A single tryptophan, following a phenylalanine and two isoleucines along a strand, marks the binding site on this target, the autoproteolytic subunit of bacterial translesion DNA polymerase V.

Target sequence: MKLYLPSDEEITLSSEEEMTLPLVEGVKCGFPSPAEDFSDMRLNITEEIVKNPASTFYARVSGNSMINYGIGDGDILVVDKSVDPYDGCIAICYVDGEFTLKHVEKHEDHILLVPGNKKYKSIRITADNHFIIWGIVRYVIKKL

Starting minibinder: SSRFEWRTYRVRRSEAEEKIRRILEEYGVDYEEPLRRYRESFEVILIPPSNPRFIGLNANPVGEDESKIIVYIARR

Predicted structure:
């Protein structure tokens, strides 16, 4: 059975080895790694970054409100709904009817939702707001 | 000033509906519609109108047999 990717590629799924690529460790700026280091280690990127497939999804970023965290327009986020919220997480939040991407600061009497861009203002969440944390950002996939 | 916190529960998926109901009862929140929505998809986001102690609840499946429930509360 043959499967096609959206990019007109044809993939024959037979095993995990087709999704595993060589991993070169210890690459240093200006110093290429020996080829034998390259040949001994392999990585399936999906398995590495998606620990909980049933609760994980991808989200494409629109805008630059989180640029100070290295998250820019067009980047892909790996978001995991199974990860417990914590102080300092970057999360997709639901706030007063809208989903938004923020850095979450937990304080004793409020939550502060901090954008990663000086052009945007922080949002103070108190008992008078509607708020949930929908999913925690685990990775950013940036195309250079 | 009030205290703001969230509590996370991980339960078997088969137990999640009852857990959600007990939480909502504890805070005096009408649970009929939230539980109906939960039964349809095993997910719910609940933002009740005006409640000084209960800010919100969300629940979703995690893994094969578990559900995560997060409750956002304020204490005064």
């Amino acid at each position: 059975m043959k499967l096609y990717l959206p990019s007109d590629e044809e993939i024959t799924l037979s095993s995990e080895e087709e999704m595993t690529l060589p991993l070169v460790e210890g690459v240093k700026c200006g110093f290429p790694s020996p080829a034998e280091d390259f040949s001994d280690m392999r990585l399936n990127i999906t398995e590495e970054i998606v620990k909980n497939p049933a609760s994980t999804f991808y989200a494409r970023v629109s805008g630059n409100s989180m640029i100070n965290y290295g998250i820019g327009d067009g980047d892909i986020l790996v978001v995991d709904k199974s990860v417990d919220p914590y102080d300092g997480c970057i999360a997709i939040c639901y706030v007063d009817g809208e989903f938004t991407l923020k850095h979450v600061e937990k304080h004793e009497d409020h939550i502060l939702l901090v954008p990663g861009n000086k052009k945007y203002k922080s949002i103070r969440i108190t008992a008078d707001n509607h708020f949930i944390i929908w999913g925690i950002v685990r990775y950013v996939i940036k195309k250079l | 000033s009030s205290r703001f916190e969230w509590r996370t529960y991980r339960v078997r998926r088969s137990e999640a509906e009852e857990k959600i109901r007990r939480i909502l009862e504890e805070y005096g929140v009408d649970y009929e519609e939230p539980l109906r929505r939960y039964r349809e998809s095993f997910e719910v986001i609940l933002i009740p109108p005006s409640n000084p102690r209960f800010i919100g609840l969300n629940a979703n499946p995690v893994g094969e047999d578990e559900s995560k429930i997060i409750v956002y509360i304020a204490r005064r």

The binder had 76 residues, so higher numbers belong to the target, and lower ones to the binder unless stated. All structures and effects were computed rather than measured, by comparing predicted interfaces. Each round began from the best design so far, and only improvements were carried forward.

The first round changed Ile47 to Thr, and predicted affinity increased. This loop residue kept its contacts with target Tyr94 and His130 and added Phe131, while Ile45 and Ile55 gained packing of their own. A smaller, partly polar side chain may have let the region settle closer. Thr47 was kept.

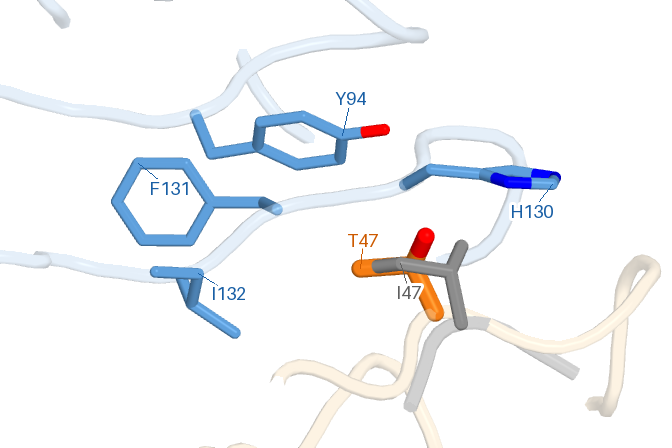
Ile47 to Thr near target Tyr94, His130 and Phe131, with the old side chain gray, the new one orange and target residues blue. Throughout, dashed lines are the polar contacts of just the one model drawn; a bond that most other predictions lack is treated as absent in the text.

Changing Ile45 to Asn left predicted binding about the same. On strand 2, isoleucine had rested against target Tyr94, Phe99 and Ile132, whereas asparagine met Trp134. One contact apparently made up for the others, and Ile45 stayed.

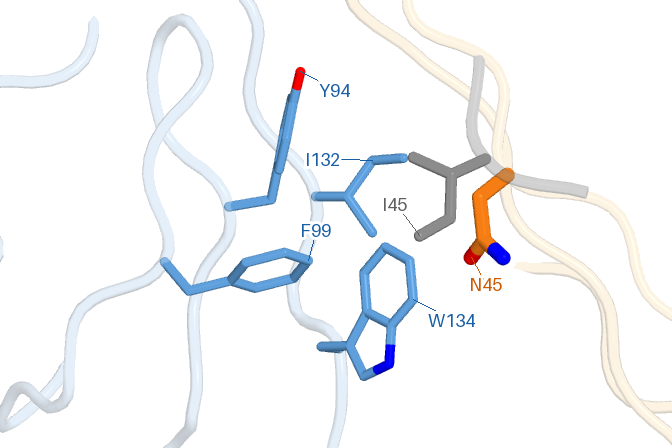
Ile45 to Asn among target Tyr94, Phe99, Ile132 and Trp134.

Next, Arg10 to Thr with Gly63 to Leu was predicted to weaken binding greatly. Arg10, on strand 1, had formed a salt bridge with target Asp84 and a hydrogen bond to the Ser82 backbone, while loop residue Gly63 only grazed target Ala54. The variant could not be placed reliably. Lost charge pairing or reduced loop flexibility could have been responsible.

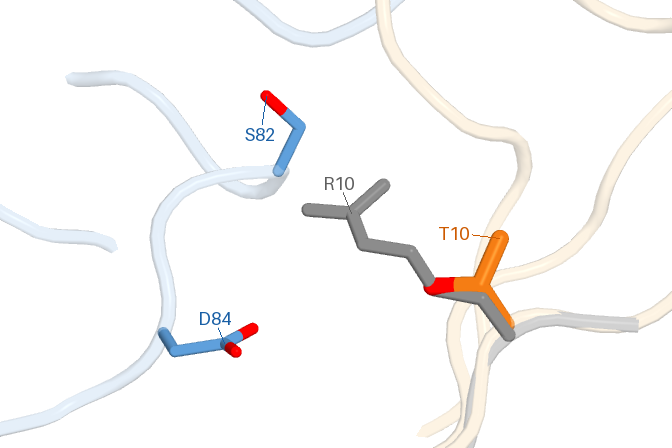
Arg10 to Thr beside target Ser82 and Asp84.

Round four combined Phe4 to Arg, Asn58 to Glu and Tyr72 to His, and predicted affinity fell sharply. Phe4, on strand 1, had covered a patch including target Ile111 and Ile125. Asn58 and Tyr72, on strands 3 and 4, had both touched Ile132 and hydrogen-bonded to the Ile133 backbone. No dependable complex emerged, perhaps because new charges faced nonpolar surfaces, but no single substitution could be blamed.

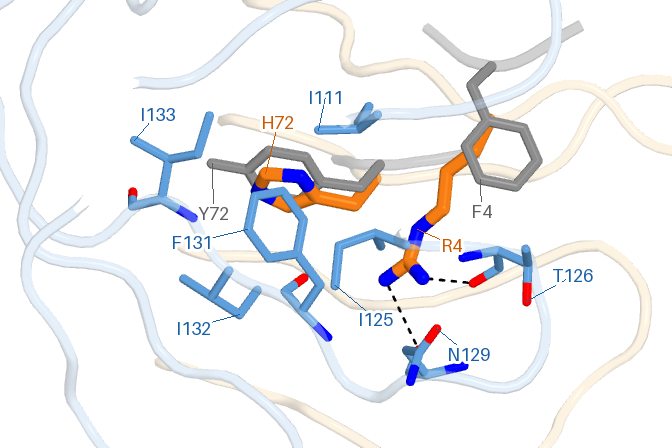
Phe4 to Arg and Tyr72 to His, with target Ile111, Ile125, Phe131 and Ile133.

Together, Arg22 to Glu, Ile45 to Asn and Thr47 to Ile made little difference to predicted affinity. Position 22, on helix 1, had no lasting target contact. Asn45 exchanged Tyr94 and Phe99 for Trp134, and Ile47 exchanged Phe131 for Ile132. Arg10 also lost both polar links, suggesting that these were not indispensable. The set was not retained.

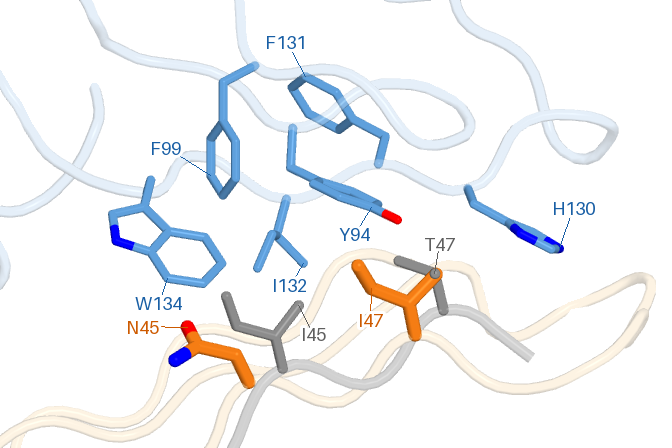
Thr47 to Ile and Ile45 to Asn near target Tyr94, His130, Ile132 and Trp134.

With Phe4 to Leu, predicted binding was essentially unchanged. Phenylalanine had made a backbone hydrogen bond with target Glu108 and touched residues 109 to 111 and 125 to 127; leucine reached only Ile125 and Thr126. The ring's broad coverage thus seemed to add little, although Phe4 remained.

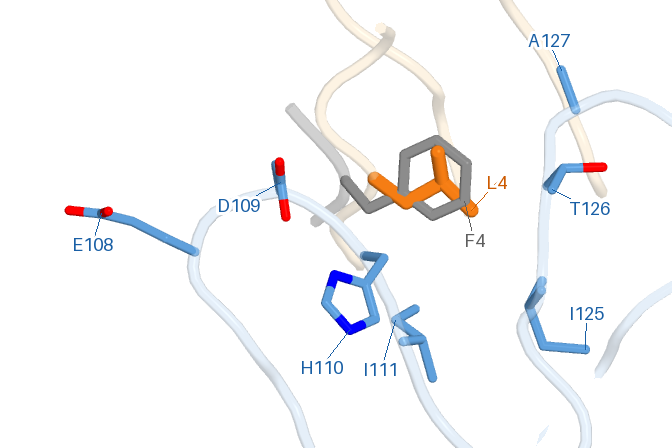
Phe4 to Leu beside target Glu108, Ile111, Ile125 and Thr126.

The design carrying Ile45 to Phe and Thr47 to Val was expected to be a weaker binder. Phe45 gained target Trp134 but lost Tyr94, and Val47 lost Phe131. Valine resembles threonine in shape but lacks its hydroxyl, so either that missing group or the bulk at 45 may have mattered.

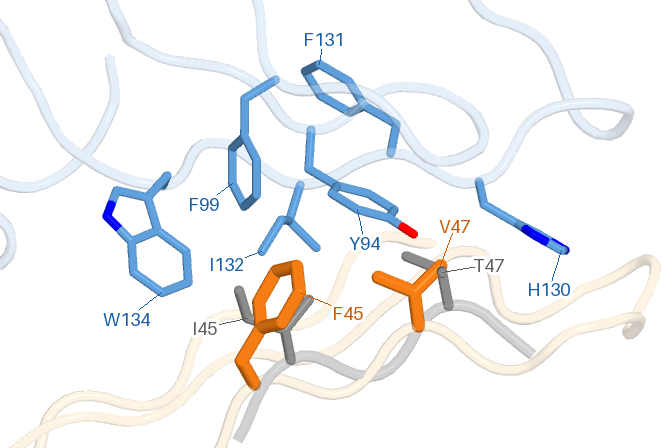
Ile45 to Phe and Thr47 to Val, with target Tyr94, Phe131 and Trp134.

Round eight changed Trp6 to Val, and predicted binding was far weaker. From strand 1, the indole had spanned target Pro85, Tyr86, Val104, Lys106, Ile111 and Ile133. With valine, the binder found no convincing position on the target. Both residues are hydrophobic, so this largely nonpolar pocket probably needed size as well.

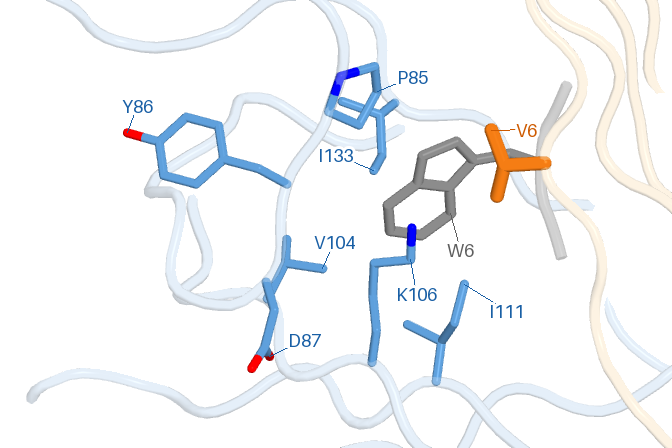
Trp6 to Val among target Pro85, Tyr86, Val104, Ile111 and Ile133.

Changing Glu43 to Trp decreased predicted affinity. The loop glutamate's salt bridge with target Lys81 gave way to packing against that lysine and target Phe57. Ile45 also lost contacts, and Asn58 its hydrogen bond. The added surface apparently did not repay those losses.

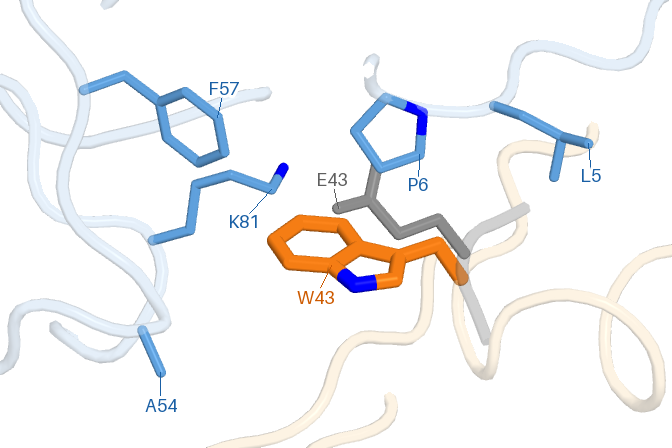
Glu43 to Trp near target Phe57 and Lys81.

Ala74 to Val was predicted to strengthen binding. On strand 4, alanine had scarcely reached target Ala127, whereas valine sat against it. Two extra methyl groups plausibly closed a small gap, and branching at the beta carbon suits strands. Val74 was carried forward.

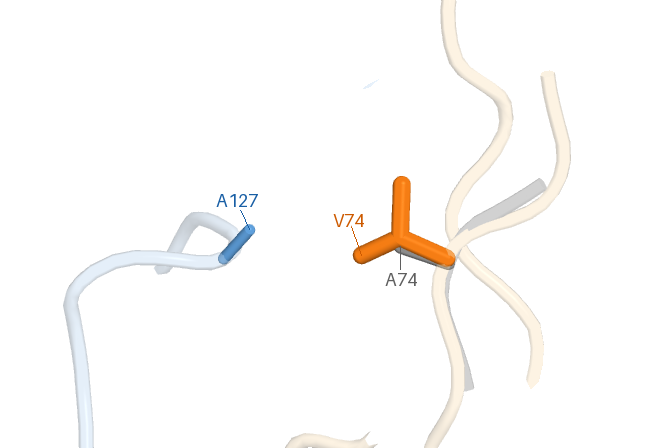
Ala74 to Val beside target Ala127.

After Phe54 to Gln, predicted binding was weaker. This loop phenylalanine had no consistent target contact, and glutamine merely brushed Ala127, so local contacts did not explain the result. The effect may have been indirect: despite some gains elsewhere, Trp6 lost target Val104 and Arg10 lost its polar links.

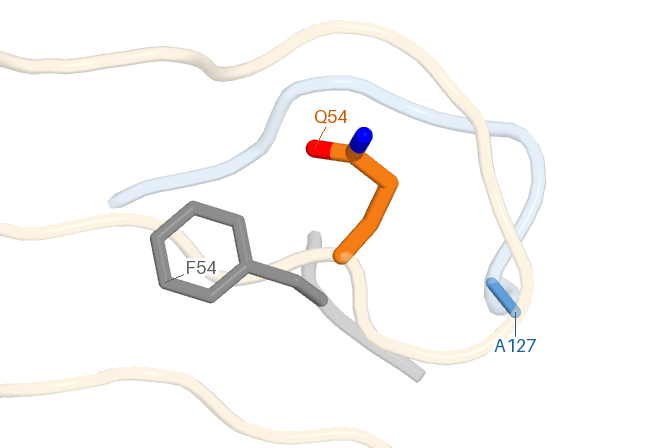
Phe54 to Gln near target Ala127.

Round twelve changed Ile55 to Tyr, and predicted affinity decreased. This strand 3 residue kept target Ala127 but traded Phe131 for Thr126, while Ile45 and Val74 lost packing. The larger ring may have crowded its neighbours away from the surface.

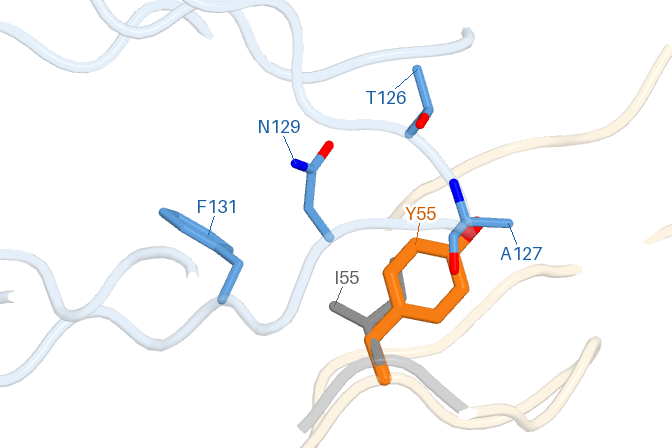
Ile55 to Tyr beside target Thr126, Ala127 and Phe131.

Pairing Phe4 to Val with Leu35 to Ile gave what was expected to be a much stronger binder. Val4 still touched target Ile111 and Ile125, but its backbone hydrogen bond moved from Glu108 to Asp109. New backbone hydrogen bonds linked Trp6 to Lys106 and Thr47 to His130. Valine may have helped strand 1 align with the target, although position 35, on helix 2 and without regular target contact, could have contributed through the fold. Both substitutions were kept.

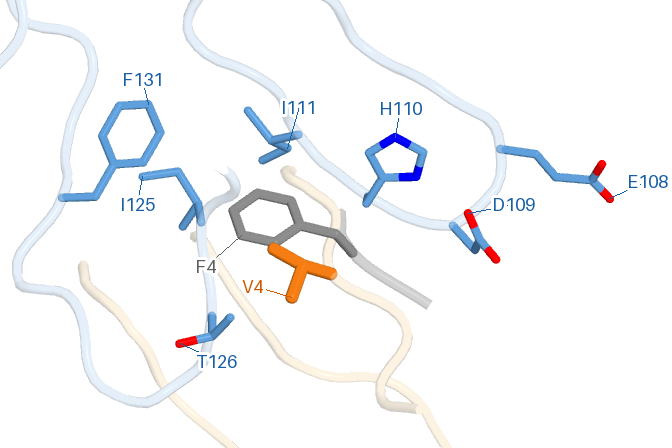
Phe4 to Val among target Glu108, Asp109, Ile111 and Ile125.

Arg3 to Lys, Ile45 to Asn and Ile70 to Val together increased predicted affinity. Lys3 on strand 1 and Val70 on strand 4 preserved contacts with target Asp109 and Pro85, respectively. Asn45 kept Ile132 and added Trp134, and Lys68 regained packing against Ser82. Asn45 alone had been neutral earlier, so the gain could not be assigned to it. All three entered the best design so far.

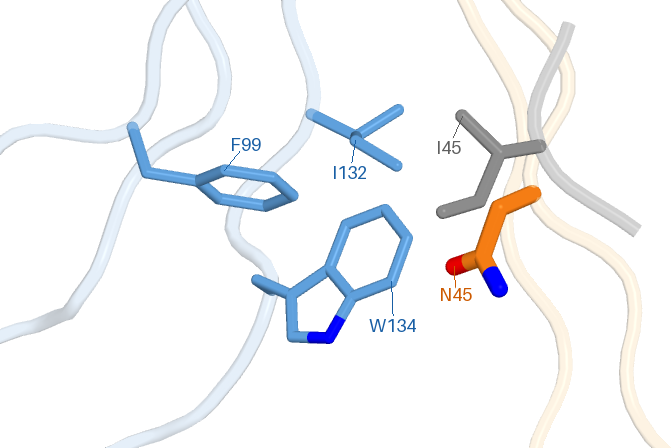
Ile45 to Asn near target Phe99, Ile132 and Trp134.

Asn58 to Leu with Lys68 to His was predicted to weaken binding. Leucine added target Trp134 but could not hydrogen-bond to the Ile133 backbone. On strand 4, histidine replaced lysine's bonds to the Lys81 and Val83 backbones with bonds to Ser82 and Asp84, while Arg10 lost its salt bridge. The original polar network probably fitted better, though neither substitution was tested alone.

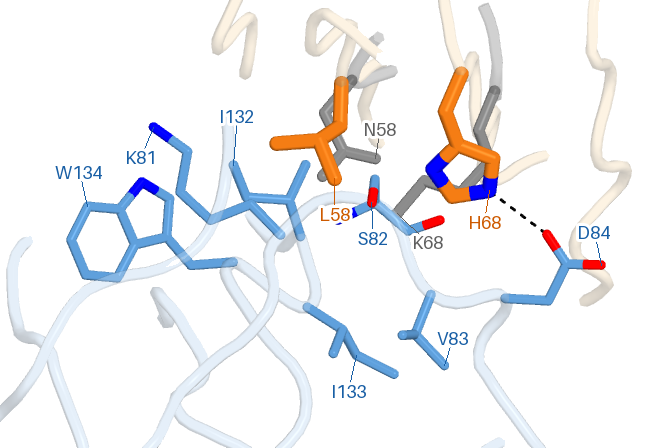
Lys68 to His and Asn58 to Leu, with target Lys81, Ser82, Asp84, Ile133 and Trp134.

Changing Ile55 to Leu had no appreciable effect on predicted binding. Isoleucine had touched target residues 125 to 127 and Phe131. Leucine kept only Phe131 but formed a backbone hydrogen bond with it, while Thr47 lost contacts. Gains and losses seemingly balanced, and Ile55 stayed.

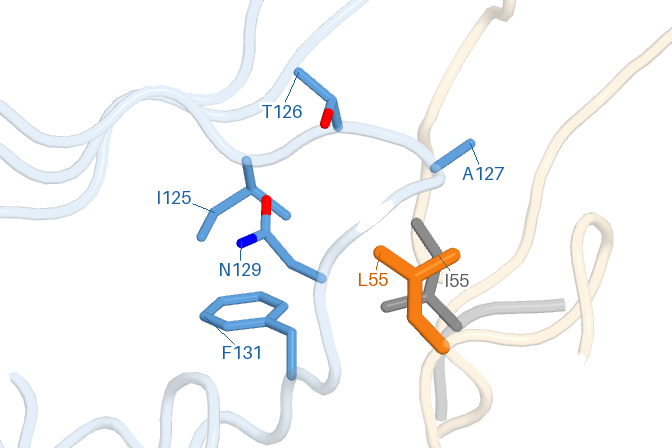
Ile55 to Leu beside target Ile125, Ala127 and Phe131.

With Arg10 to Met, Gly63 to Ile and Val70 to Met, predicted affinity dropped steeply. The original residues had paired with target Asp84, skimmed target Asn52 and rested on Pro85, respectively; the variant's placement was too uncertain to read. As in round three, Arg10 and Gly63 were replaced together, leaving their roles unresolved.

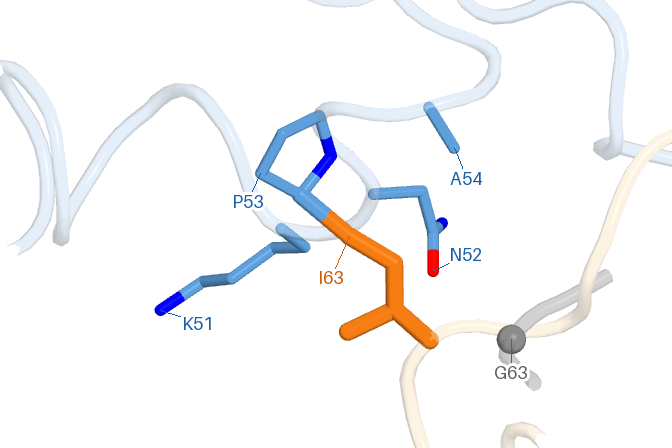
Gly63 to Ile near target Asn52, Pro53 and Ala54.

Val4 to Pro, Gly63 to Ala and Arg75 to His made predicted binding much weaker. No trustworthy arrangement was found. Proline lacks an amide hydrogen and may have disrupted the backbone pairing with target Asp109. Histidine might not have reached the Glu108 backbone as Arg75 had from strand 4, and alanine could have strained the glycine loop.

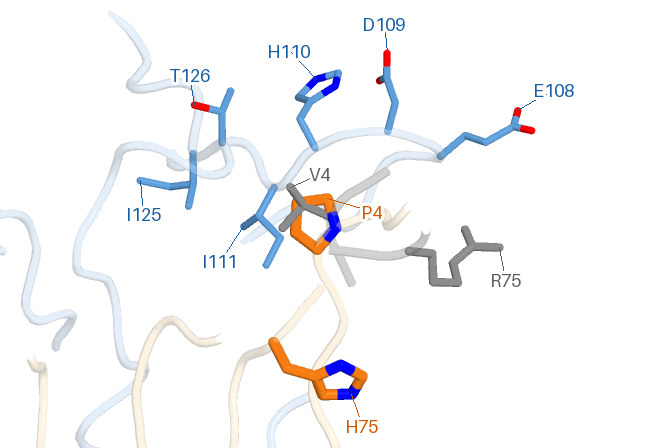
Val4 to Pro and Arg75 to His beside target Glu108, Asp109 and Ile111.

The overall best design came from round fourteen and carried Lys3, Val4, Ile35, Asn45, Thr47, Val70 and Val74. Its interface was confidently modelled, and it was expected to be a far stronger binder than the start.

Final sequence: SSKVEWRTYRVRRSEAEEKIRRILEEYGVDYEEPIRRYRESFEVNLTPPSNPRFIGLNANPVGEDESKIVVYIVRR

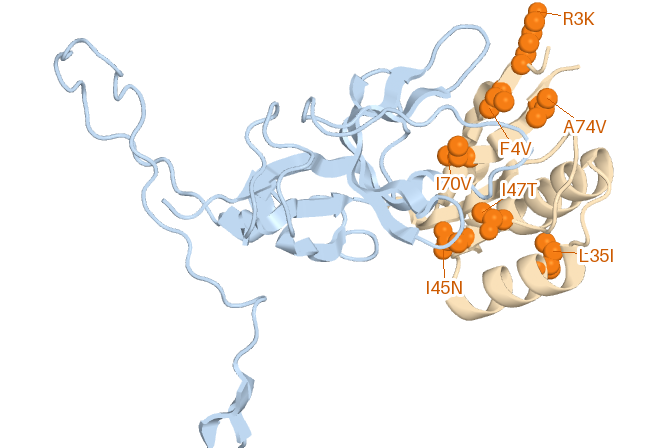
The final complex, with the target pale blue, the binder pale orange and side chains changed from the start as orange spheres.

For this target, the predictions favored a large aromatic anchor at binder position 6, in the pocket lined by target Pro85, Val104, Ile111 and Ile133. Elsewhere they favored compact, branched side chains: valine at 4 and 74, threonine at 47, and isoleucine or leucine at 55. Position 45 accepted isoleucine or asparagine. The preferred polar contacts joined Asn58, Lys68 and Tyr72 to the target backbone, and set Arg10 and Glu43 opposite target Asp84 and Lys81.

The predictions argued against shrinking Trp6, placing large rings at 43 or 55, or exchanging Phe54 for glutamine. On the less certain evidence of combined substitutions, they also disfavored charge or proline at position 4 and the loss of Gly63.